Researcher: The target is a DUF2793 domain-containing protein from an unclassified Ruegeria.

Target sequence: MTVEPSPGGLSEGARLPDNAMVLINTAYYGLPPVESGWWYFKVDGQIYRANPSSRVILERVTHLANAAFKS

Starting binder: DLFKNGKLTFTFTYNGRTYTIVVEDNILRILDANGNVLRTINNSKESGEETWRHFEELLGIDESISFVDRDDDYRYTLTIDKEGQLWVRREPQ

Here is the predicted structure of the unmutated complex.
């Protein structure tokens, strides 16, 4: 389900900026478990799945987070 | 390097003691240099603030933990933001 985009959202296939932050307590926010090939990153209040080596964005998944996540 | 097989692992030294943090299967573990588990935190039940309190209690750290990844020469900093979210920041060395 597509949600209304936030300002500054990054596109699939783009590379994460250097200020992207690795989320540690992802399960607390209701995010599905991490799988090989990607991790969850935060950039400007949005959550992305991205390859941690290449830092290429696979998809934006902010809509999966529960109300505990504060953008 | 930090990310292998769906697992986040990093090792750092603080006040002359070495610790390892492992995040796997929604569980964060803090290990000492001998591999003993000092803390086990369920990421689905504890907020970033609650998780950070374990670091504060165990290590006396109240702001951040930094280390340098040997393979990519970036400085990694574990920190908690004002929204109570726990994350790792990557910076060029």
């Amino acid at each position: 389900m597509t949600v209304e985009p936030s300002p500054g959202g990054l596109s699939e296939g783009a590379r994460l900026p250097d200020n992207a932050m690795v989320l540690i307590n992802t399960a607390y926010y209701g995010l599905p478990p991490v799988e090989s090939g990607w991790w969850y990153f935060k950039v400007d209040g949005q959550i992305y799945r991205a390859n941690p080596s290449s830092r290429v964005i696979l998809e934006r998944v902010t809509h999966l987070a529960n109300a505990a996540f504060k953008s | 390097d930090l990310f292998k097989n769906g697992k986040l692992t990093f090792t750092f030294t603080y006040n002359g003691r070495t610790y390892t943090i492992v995040v796997e299967d929604n569980i964060l573990r803090i290990l000492d240099a001998n591999g003993n588990v000092l803390r086990t935190i369920n990421n689905s039940k504890e907020s970033g603030e609650e998780t950070w309190r374990h670091f504060e209690e165990l290590l006396g750290i109240d702001e951040s933990i930094s280390f340098v990844d040997r393979d990519d020469d970036y400085r990694y900093t574990l920190t908690i933001d004002k929204e109570g979210q726990l994350w790792v920041r990557r910076e060029p060395q």

Modeller: Every structure and binding outcome here is predicted, not measured.

Researcher: The first mutant changes binder phenylalanine 3 to tyrosine, asparagine 43 to glutamine, leucine 78 to alanine and glycine 84 to asparagine. Phe3 rests on target Val22, Trp39 and Pro52, Asn43 contacts Asn25 and Tyr28, and the others graze the target. Would I regret ordering it?

Modeller: Probably; predicted binding worsens. No reliable pose emerges, so no single mutation can be blamed. The starting design remains our template.

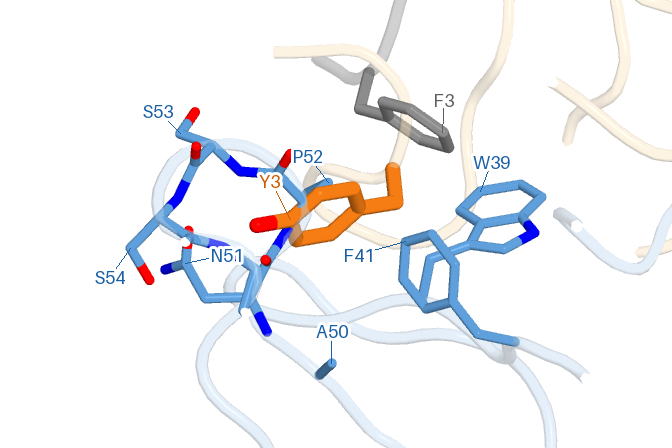
Phenylalanine 3 to tyrosine near target Trp39 and Pro52, with old side chains gray, new ones orange and target residues blue. Dashes in these pictures mark polar contacts in a single prediction; only those that persist from model to model count as bonds in the text.

Researcher: Binder Arg90, on a strand, forms a salt bridge with target Asp18 but lies against the like-charged Arg55. With arginine 90 to tyrosine, would the binder hold more firmly?

Modeller: No, about as firmly in the prediction. Tyrosine meets target Val22 and Phe41 and hydrogen-bonds to Pro52's backbone, perhaps offsetting the lost salt bridge.

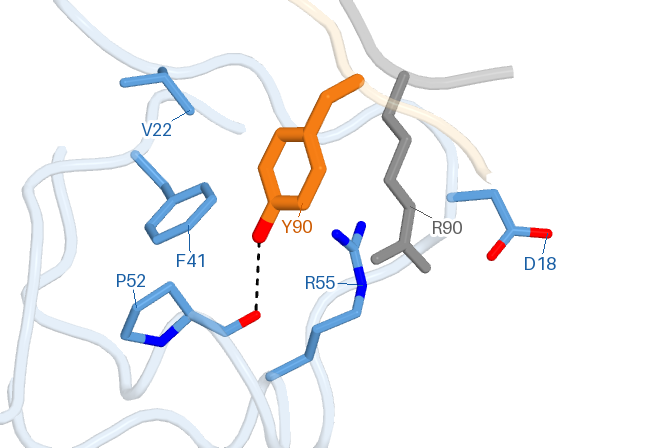
Arginine 90 to tyrosine among target Asp18, Val22, Phe41 and Arg55.

Researcher: Tell me whether arginine 90 to glutamine affects binding.

Modeller: It isn't predicted to. Glutamine hydrogen-bonds to target Arg55, so losing attraction and repulsion together may even out. We keep arginine.

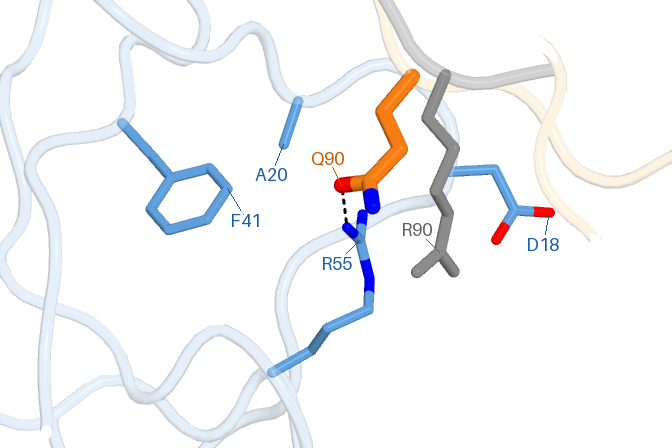
Arginine 90 to glutamine near target Asp18 and Arg55.

Researcher: Binder Leu8 and Ser47 lean on target Trp39 and Tyr28 respectively, which Lys7 and Lys45 only brush. Is binding worse or better with lysine 7 to methionine, leucine 8 to alanine, lysine 45 to glutamate and serine 47 to glycine?

Modeller: Predicted worse, without a dependable pose. Trimming the side chains against those aromatic rings may contribute.

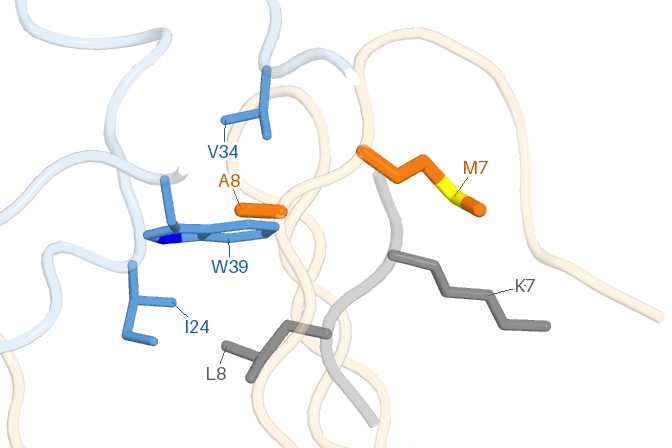
Leucine 8 to alanine and lysine 7 to methionine near target Ile24 and Trp39.

Researcher: Binder Val88 pairs backbones with target Val22 and touches Ile24, which Leu28 grazes, while Trp87 covers Met21. Is complex formation favoured by leucine 28 to tryptophan, asparagine 43 to isoleucine, tryptophan 87 to phenylalanine and valine 88 to arginine?

Modeller: Disfavoured, the prediction says, and the pose is uncertain. Placing a charge against hydrophobic Val22 and Ile24 is one plausible cause.

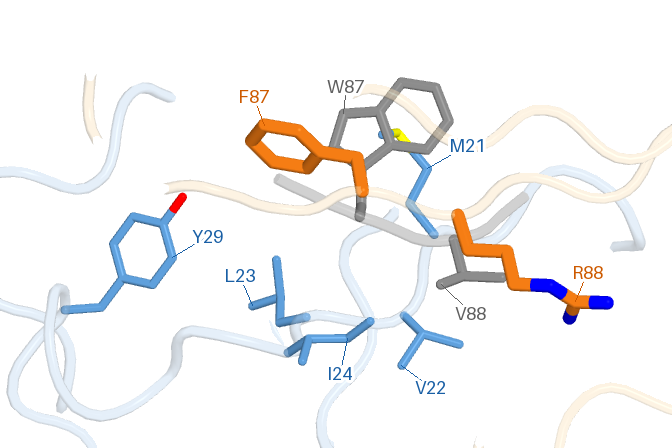
Valine 88 to arginine and tryptophan 87 to phenylalanine beside target Met21, Val22 and Ile24.

Researcher: Binder Asp25 and Tyr74 have no stable target contacts. Would I regret combining aspartate 25 to arginine, asparagine 43 to threonine, tyrosine 74 to tryptophan and arginine 90 to tyrosine?

Modeller: No, predicted binding improves greatly, making this the template. Thr43 packs against target Ile24 and Asn25 and hydrogen-bonds to the Ile24 and Thr26 backbones. Trp74 reaches Asp18, Tyr90 meets Val22 and Arg55, and Arg25 skims Trp39. Binder Asn26 also moves onto target Pro33 and Val34. Tyr90 alone changed little, so the gain presumably involves the other mutations.

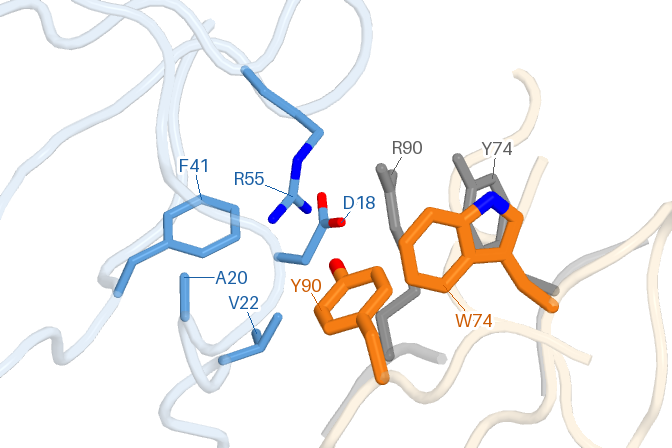
Arginine 90 to tyrosine and tyrosine 74 to tryptophan near target Asp18, Val22 and Arg55.

Researcher: Binder Lys45, in a loop, now grazes target Ala27. Would lysine 45 to histidine give a firmer hold?

Modeller: No, a looser one is predicted. Histidine finds no lasting partner, and binder Asn26 leaves target Pro33 and Val34, suggesting an indirect effect.

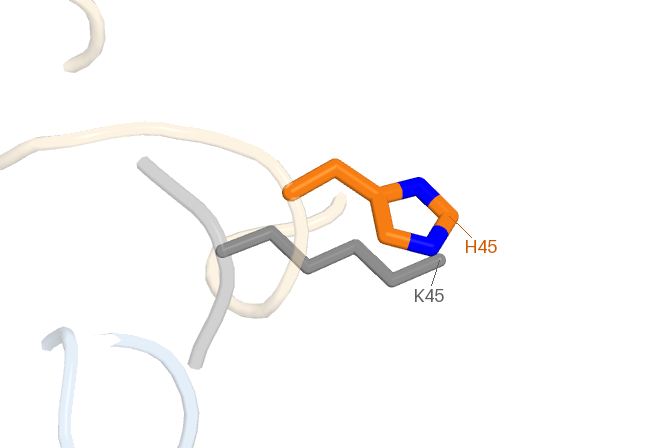
Lysine 45 to histidine, with no target residue close enough to draw.

Researcher: Binder Thr43 sits against target Ile24 and Asn25. Tell me whether threonine 43 to valine matters.

Modeller: It seems to: modelled binding weakens. Valine keeps the Ile24 packing and Thr26 backbone bond, but lacks the hydroxyl that probably bonded to Ile24's backbone.

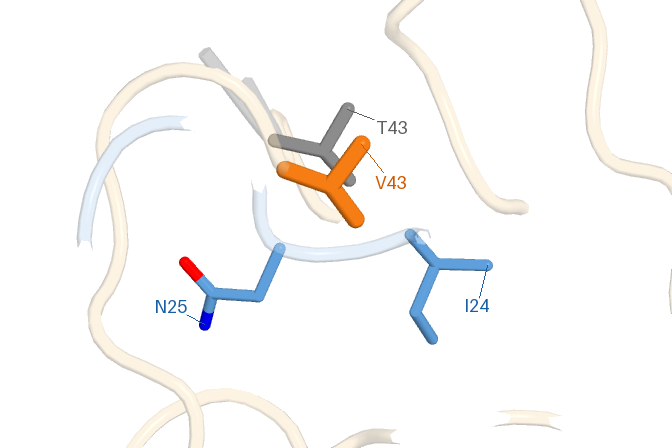
Threonine 43 to valine beside target Ile24 and Asn25.

Researcher: And is binding worse or better with threonine 43 to serine?

Modeller: Much worse, as predicted. Serine retains only the contact with target Asn25, and binder Asn26 loses its hold too. Threonine apparently needs both its methyl for packing and its hydroxyl, so it stays.

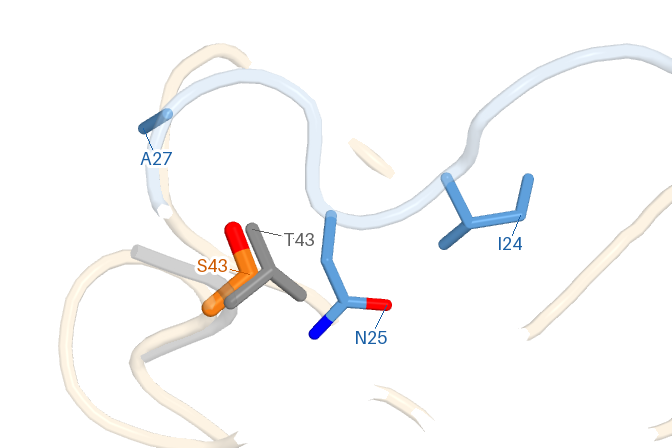
Threonine 43 to serine near target Ile24, Asn25 and Ala27.

Researcher: Binder Asp1 just brushes target Ser53. Does aspartate 1 to asparagine favour or disfavour the complex?

Modeller: Neither, in the prediction. Asparagine makes no persistent contact, so this terminal charge seems unimportant. The template stands.

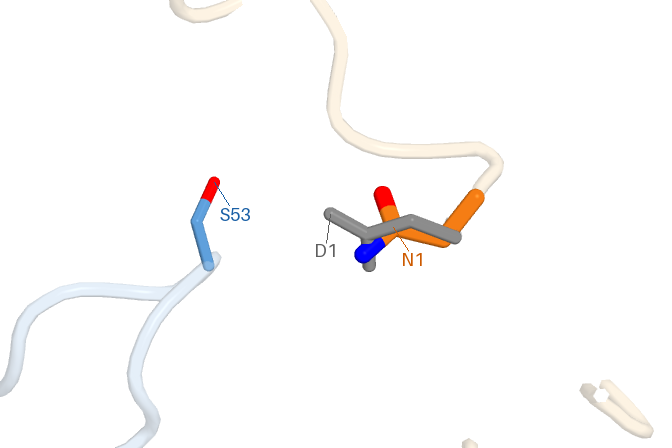
Aspartate 1 to asparagine near target Ser53.

Researcher: Binder Glu46 hydrogen-bonds through its backbone to target Asn25. Is glutamate 46 to tyrosine an order I'd regret?

Modeller: Probably; computed binding gets worse. That bond survives, but the pose shifts, separating binder Val23 from target Trp39 and binder Asn26 from Pro33. The ring may reposition the loop.

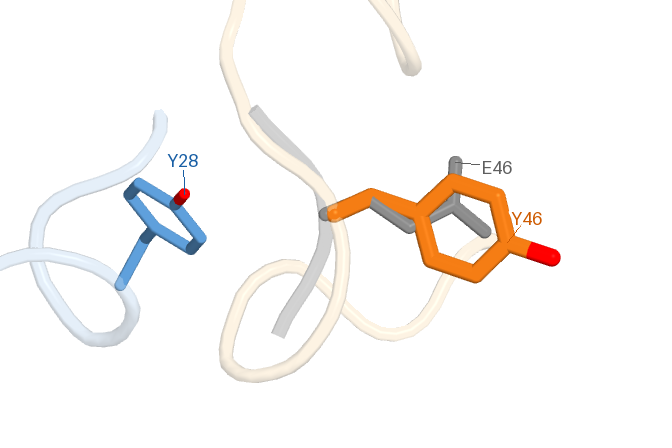
Glutamate 46 to tyrosine near target Tyr28.

Researcher: Binder Gly6, in a loop, hardly reaches target Trp39. Would glycine 6 to tryptophan tighten the hold?

Modeller: No, it is expected to loosen it. Tryptophan lies against target Val34, Glu35 and Ser36, but binder Asn26 loses Pro33 and Val34. The added bulk may displace more useful contacts.

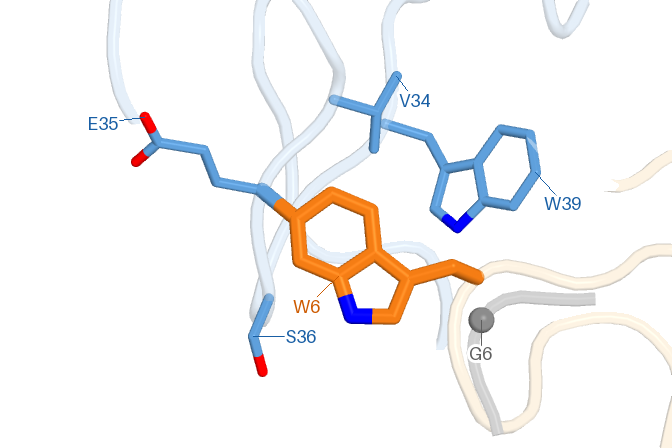
Glycine 6 to tryptophan beside target Val34, Glu35, Ser36 and Trp39.

Researcher: Back at the binder lysine grazing target Ala27, tell me whether lysine 45 to phenylalanine affects binding.

Modeller: It seems to: predicted binding weakens. The ring only skims target Tyr28, and binder Asn26 again lets go, as with histidine.

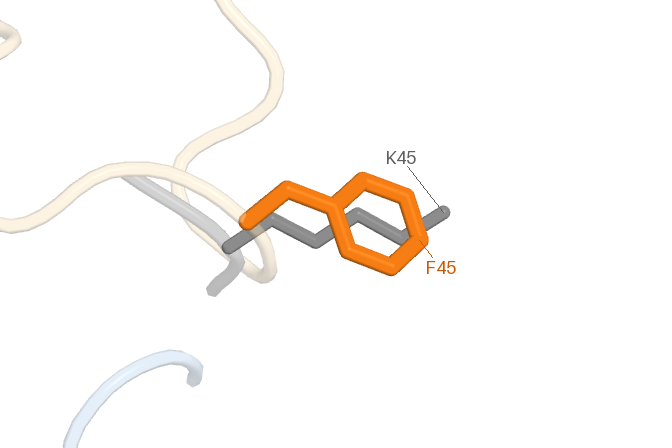
Lysine 45 to phenylalanine, with no target residue within drawing range.

Researcher: Binder Leu8 touches target Trp39, and Leu86 pairs with Ile24. Is binding worse or better with leucine 8 to serine, threonine 43 to valine, glutamate 46 to methionine and leucine 86 to isoleucine?

Modeller: Predicted worse, with a shifted pose. Ile86 preserves the pairing, but Ser8 leaves target Trp39, Val43 barely reaches Asn25, and Met46 loses its bond there. Val43 was unfavourable alone and may explain part of this.

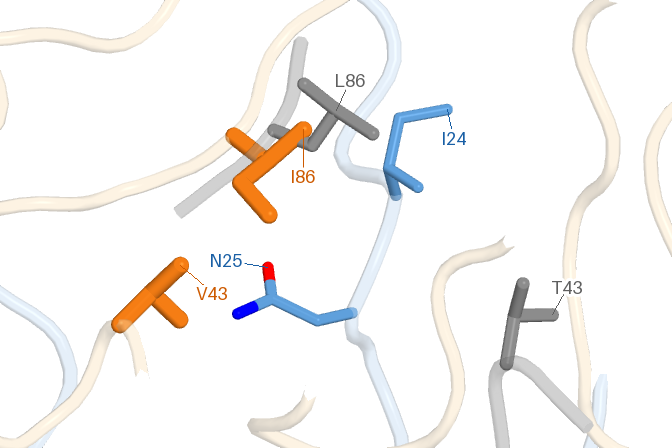
Leucine 86 to isoleucine and threonine 43 to valine beside target Ile24 and Asn25.

Researcher: Binder Glu83, in a loop, rests on target Tyr28 and hydrogen-bonds to Tyr29. Does glutamate 83 to threonine favour or disfavour the complex?

Modeller: It favours it in the prediction and joins the template. Threonine both touches and hydrogen-bonds to target Tyr28, while binder Gln85 bonds to Tyr29 and Gly84 to Asn25. Thr43 trades its Ile24 bond for one to Ala27. The shorter side chain may let this region settle closer.

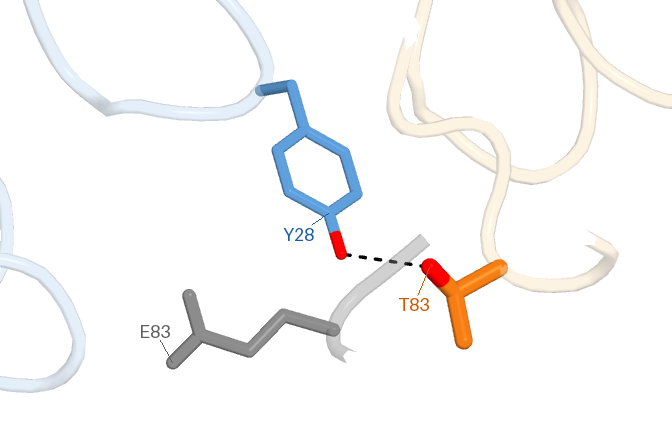
Glutamate 83 to threonine beside target Tyr28.

Researcher: Binder Ser64 is in a loop with no regular target contact. Would I regret serine 64 to aspartate?

Modeller: No, modelled binding improves, so the template takes it. Aspartate makes no steady contact either. Binder Arg89 gains target Met21, and Tyr90 gains Asp18 and a bond to Pro17's backbone, but the contacts don't explain how.

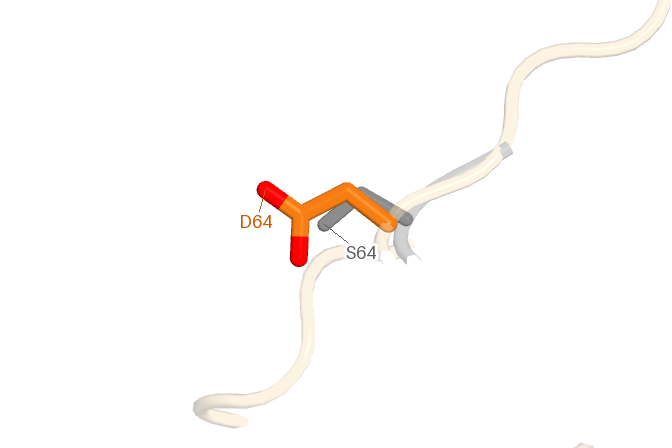
Serine 64 to aspartate, with no target residue near enough to show.

Researcher: Binder Phe3 and Leu8 contact target Trp39, Arg25 grazes it, and Tyr90 spans Pro17 to Ala20, Val22, Phe41 and Arg55. Would phenylalanine 3 to histidine, leucine 8 to phenylalanine, arginine 25 to isoleucine and tyrosine 90 to tryptophan hold more firmly?

Modeller: No, far less firmly by prediction. Phe8 and Ile25 add packing, but His3 abandons the target's Val22, Trp39, Phe41 and Pro52 patch, and Trp90 loses Pro17 and Val22. Uncovering that hydrophobic patch is plausibly costly, though no mutation is isolated.

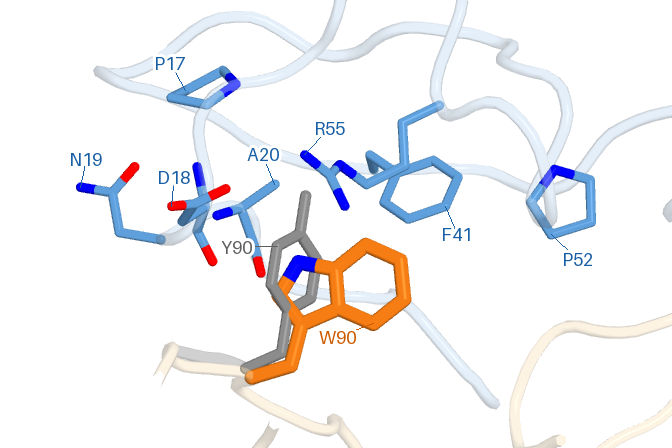
Tyrosine 90 to tryptophan among target Pro17, Asp18, Ala20, Phe41 and Arg55.

Researcher: Binder Ser44 touches target Pro33, Val88 touches Ile24, and Arg89 touches Met21. Tell me whether serine 44 to glycine, valine 88 to isoleucine, arginine 89 to glutamine and tyrosine 90 to tryptophan affect binding.

Modeller: They seem to: computed binding weakens. Ile88 and Gln89 maintain their contacts, but Gly44 leaves target Pro33 and Trp90 again engages fewer residues than tyrosine. Either loss could matter.

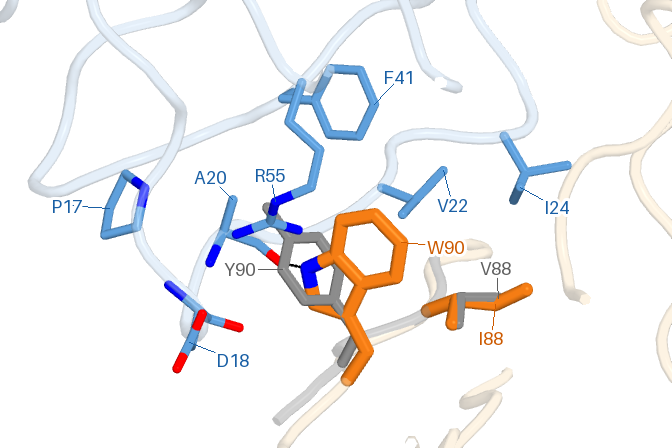
Tyrosine 90 to tryptophan and valine 88 to isoleucine near target Asp18, Val22, Ile24 and Phe41.

Researcher: Binder Lys45 still grazes target Ala27. Is binding worse or better with lysine 45 to methionine?

Modeller: Worse, in the prediction. Methionine grazes Ala27 too, yet binder Tyr90 loses its bonds to target Pro17 and Ala20. All three uncharged replacements fare worse, so the charge may matter, although no contact shows why.

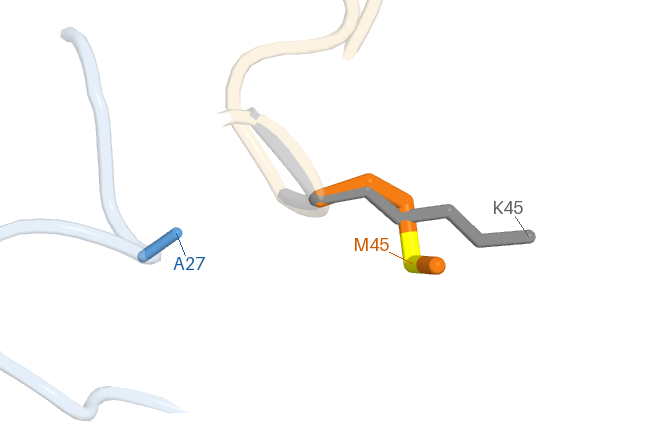
Lysine 45 to methionine near target Ala27.

Researcher: Which design is best overall?

Modeller: The template carrying Arg25, Thr43, Asp64, Trp74, Thr83 and Tyr90. Its predicted binding is far better than the start's, with a confidently modelled interface.

Final binder: DLFKNGKLTFTFTYNGRTYTIVVERNILRILDANGNVLRTINTSKESGEETWRHFEELLGIDEDISFVDRDDDWRYTLTIDKTGQLWVRYEPQ

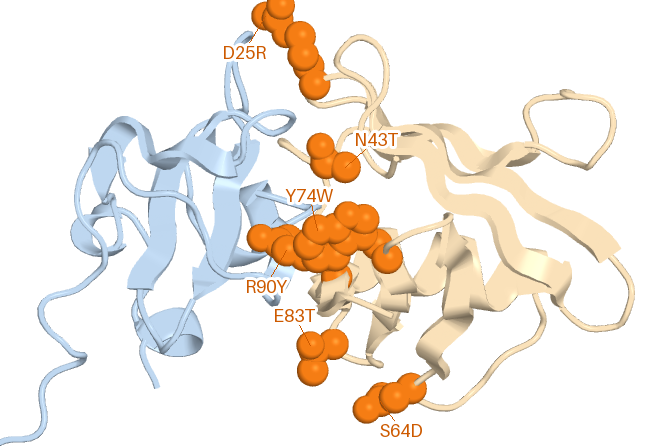
The final complex, with the target pale blue, the binder pale orange and side chains differing from the start as orange spheres.

Researcher: What does this target want from a binder?

Modeller: The predictions favour a binder strand pairing with target Ala20, Val22 and Ile24 through Tyr90, Val88 and Leu86, with hydrophobic side chains at 86 and 88 and Trp87 against Met21. Binder Phe3, Leu8 and Val23 give hydrophobic cover around target Trp39, while aromatic Trp74 and Tyr90 meet Asp18 and Arg55.

Small, branched, hydrogen-bonding threonine suits binder position 43, against target Ile24 to Ala27, and position 83, against Tyr28. Binder Asn26 should stay on target Pro33 and Val34, and Lys45 and Asp64 are favoured despite little direct contact.

The predictions argue against valine and especially serine at binder position 43, large rings at 6 and 46, and uncharged replacements at 45. Polar residues at 3 and 8, arginine at 88 and tryptophan at 90 also look risky, though they appear only alongside other mutations.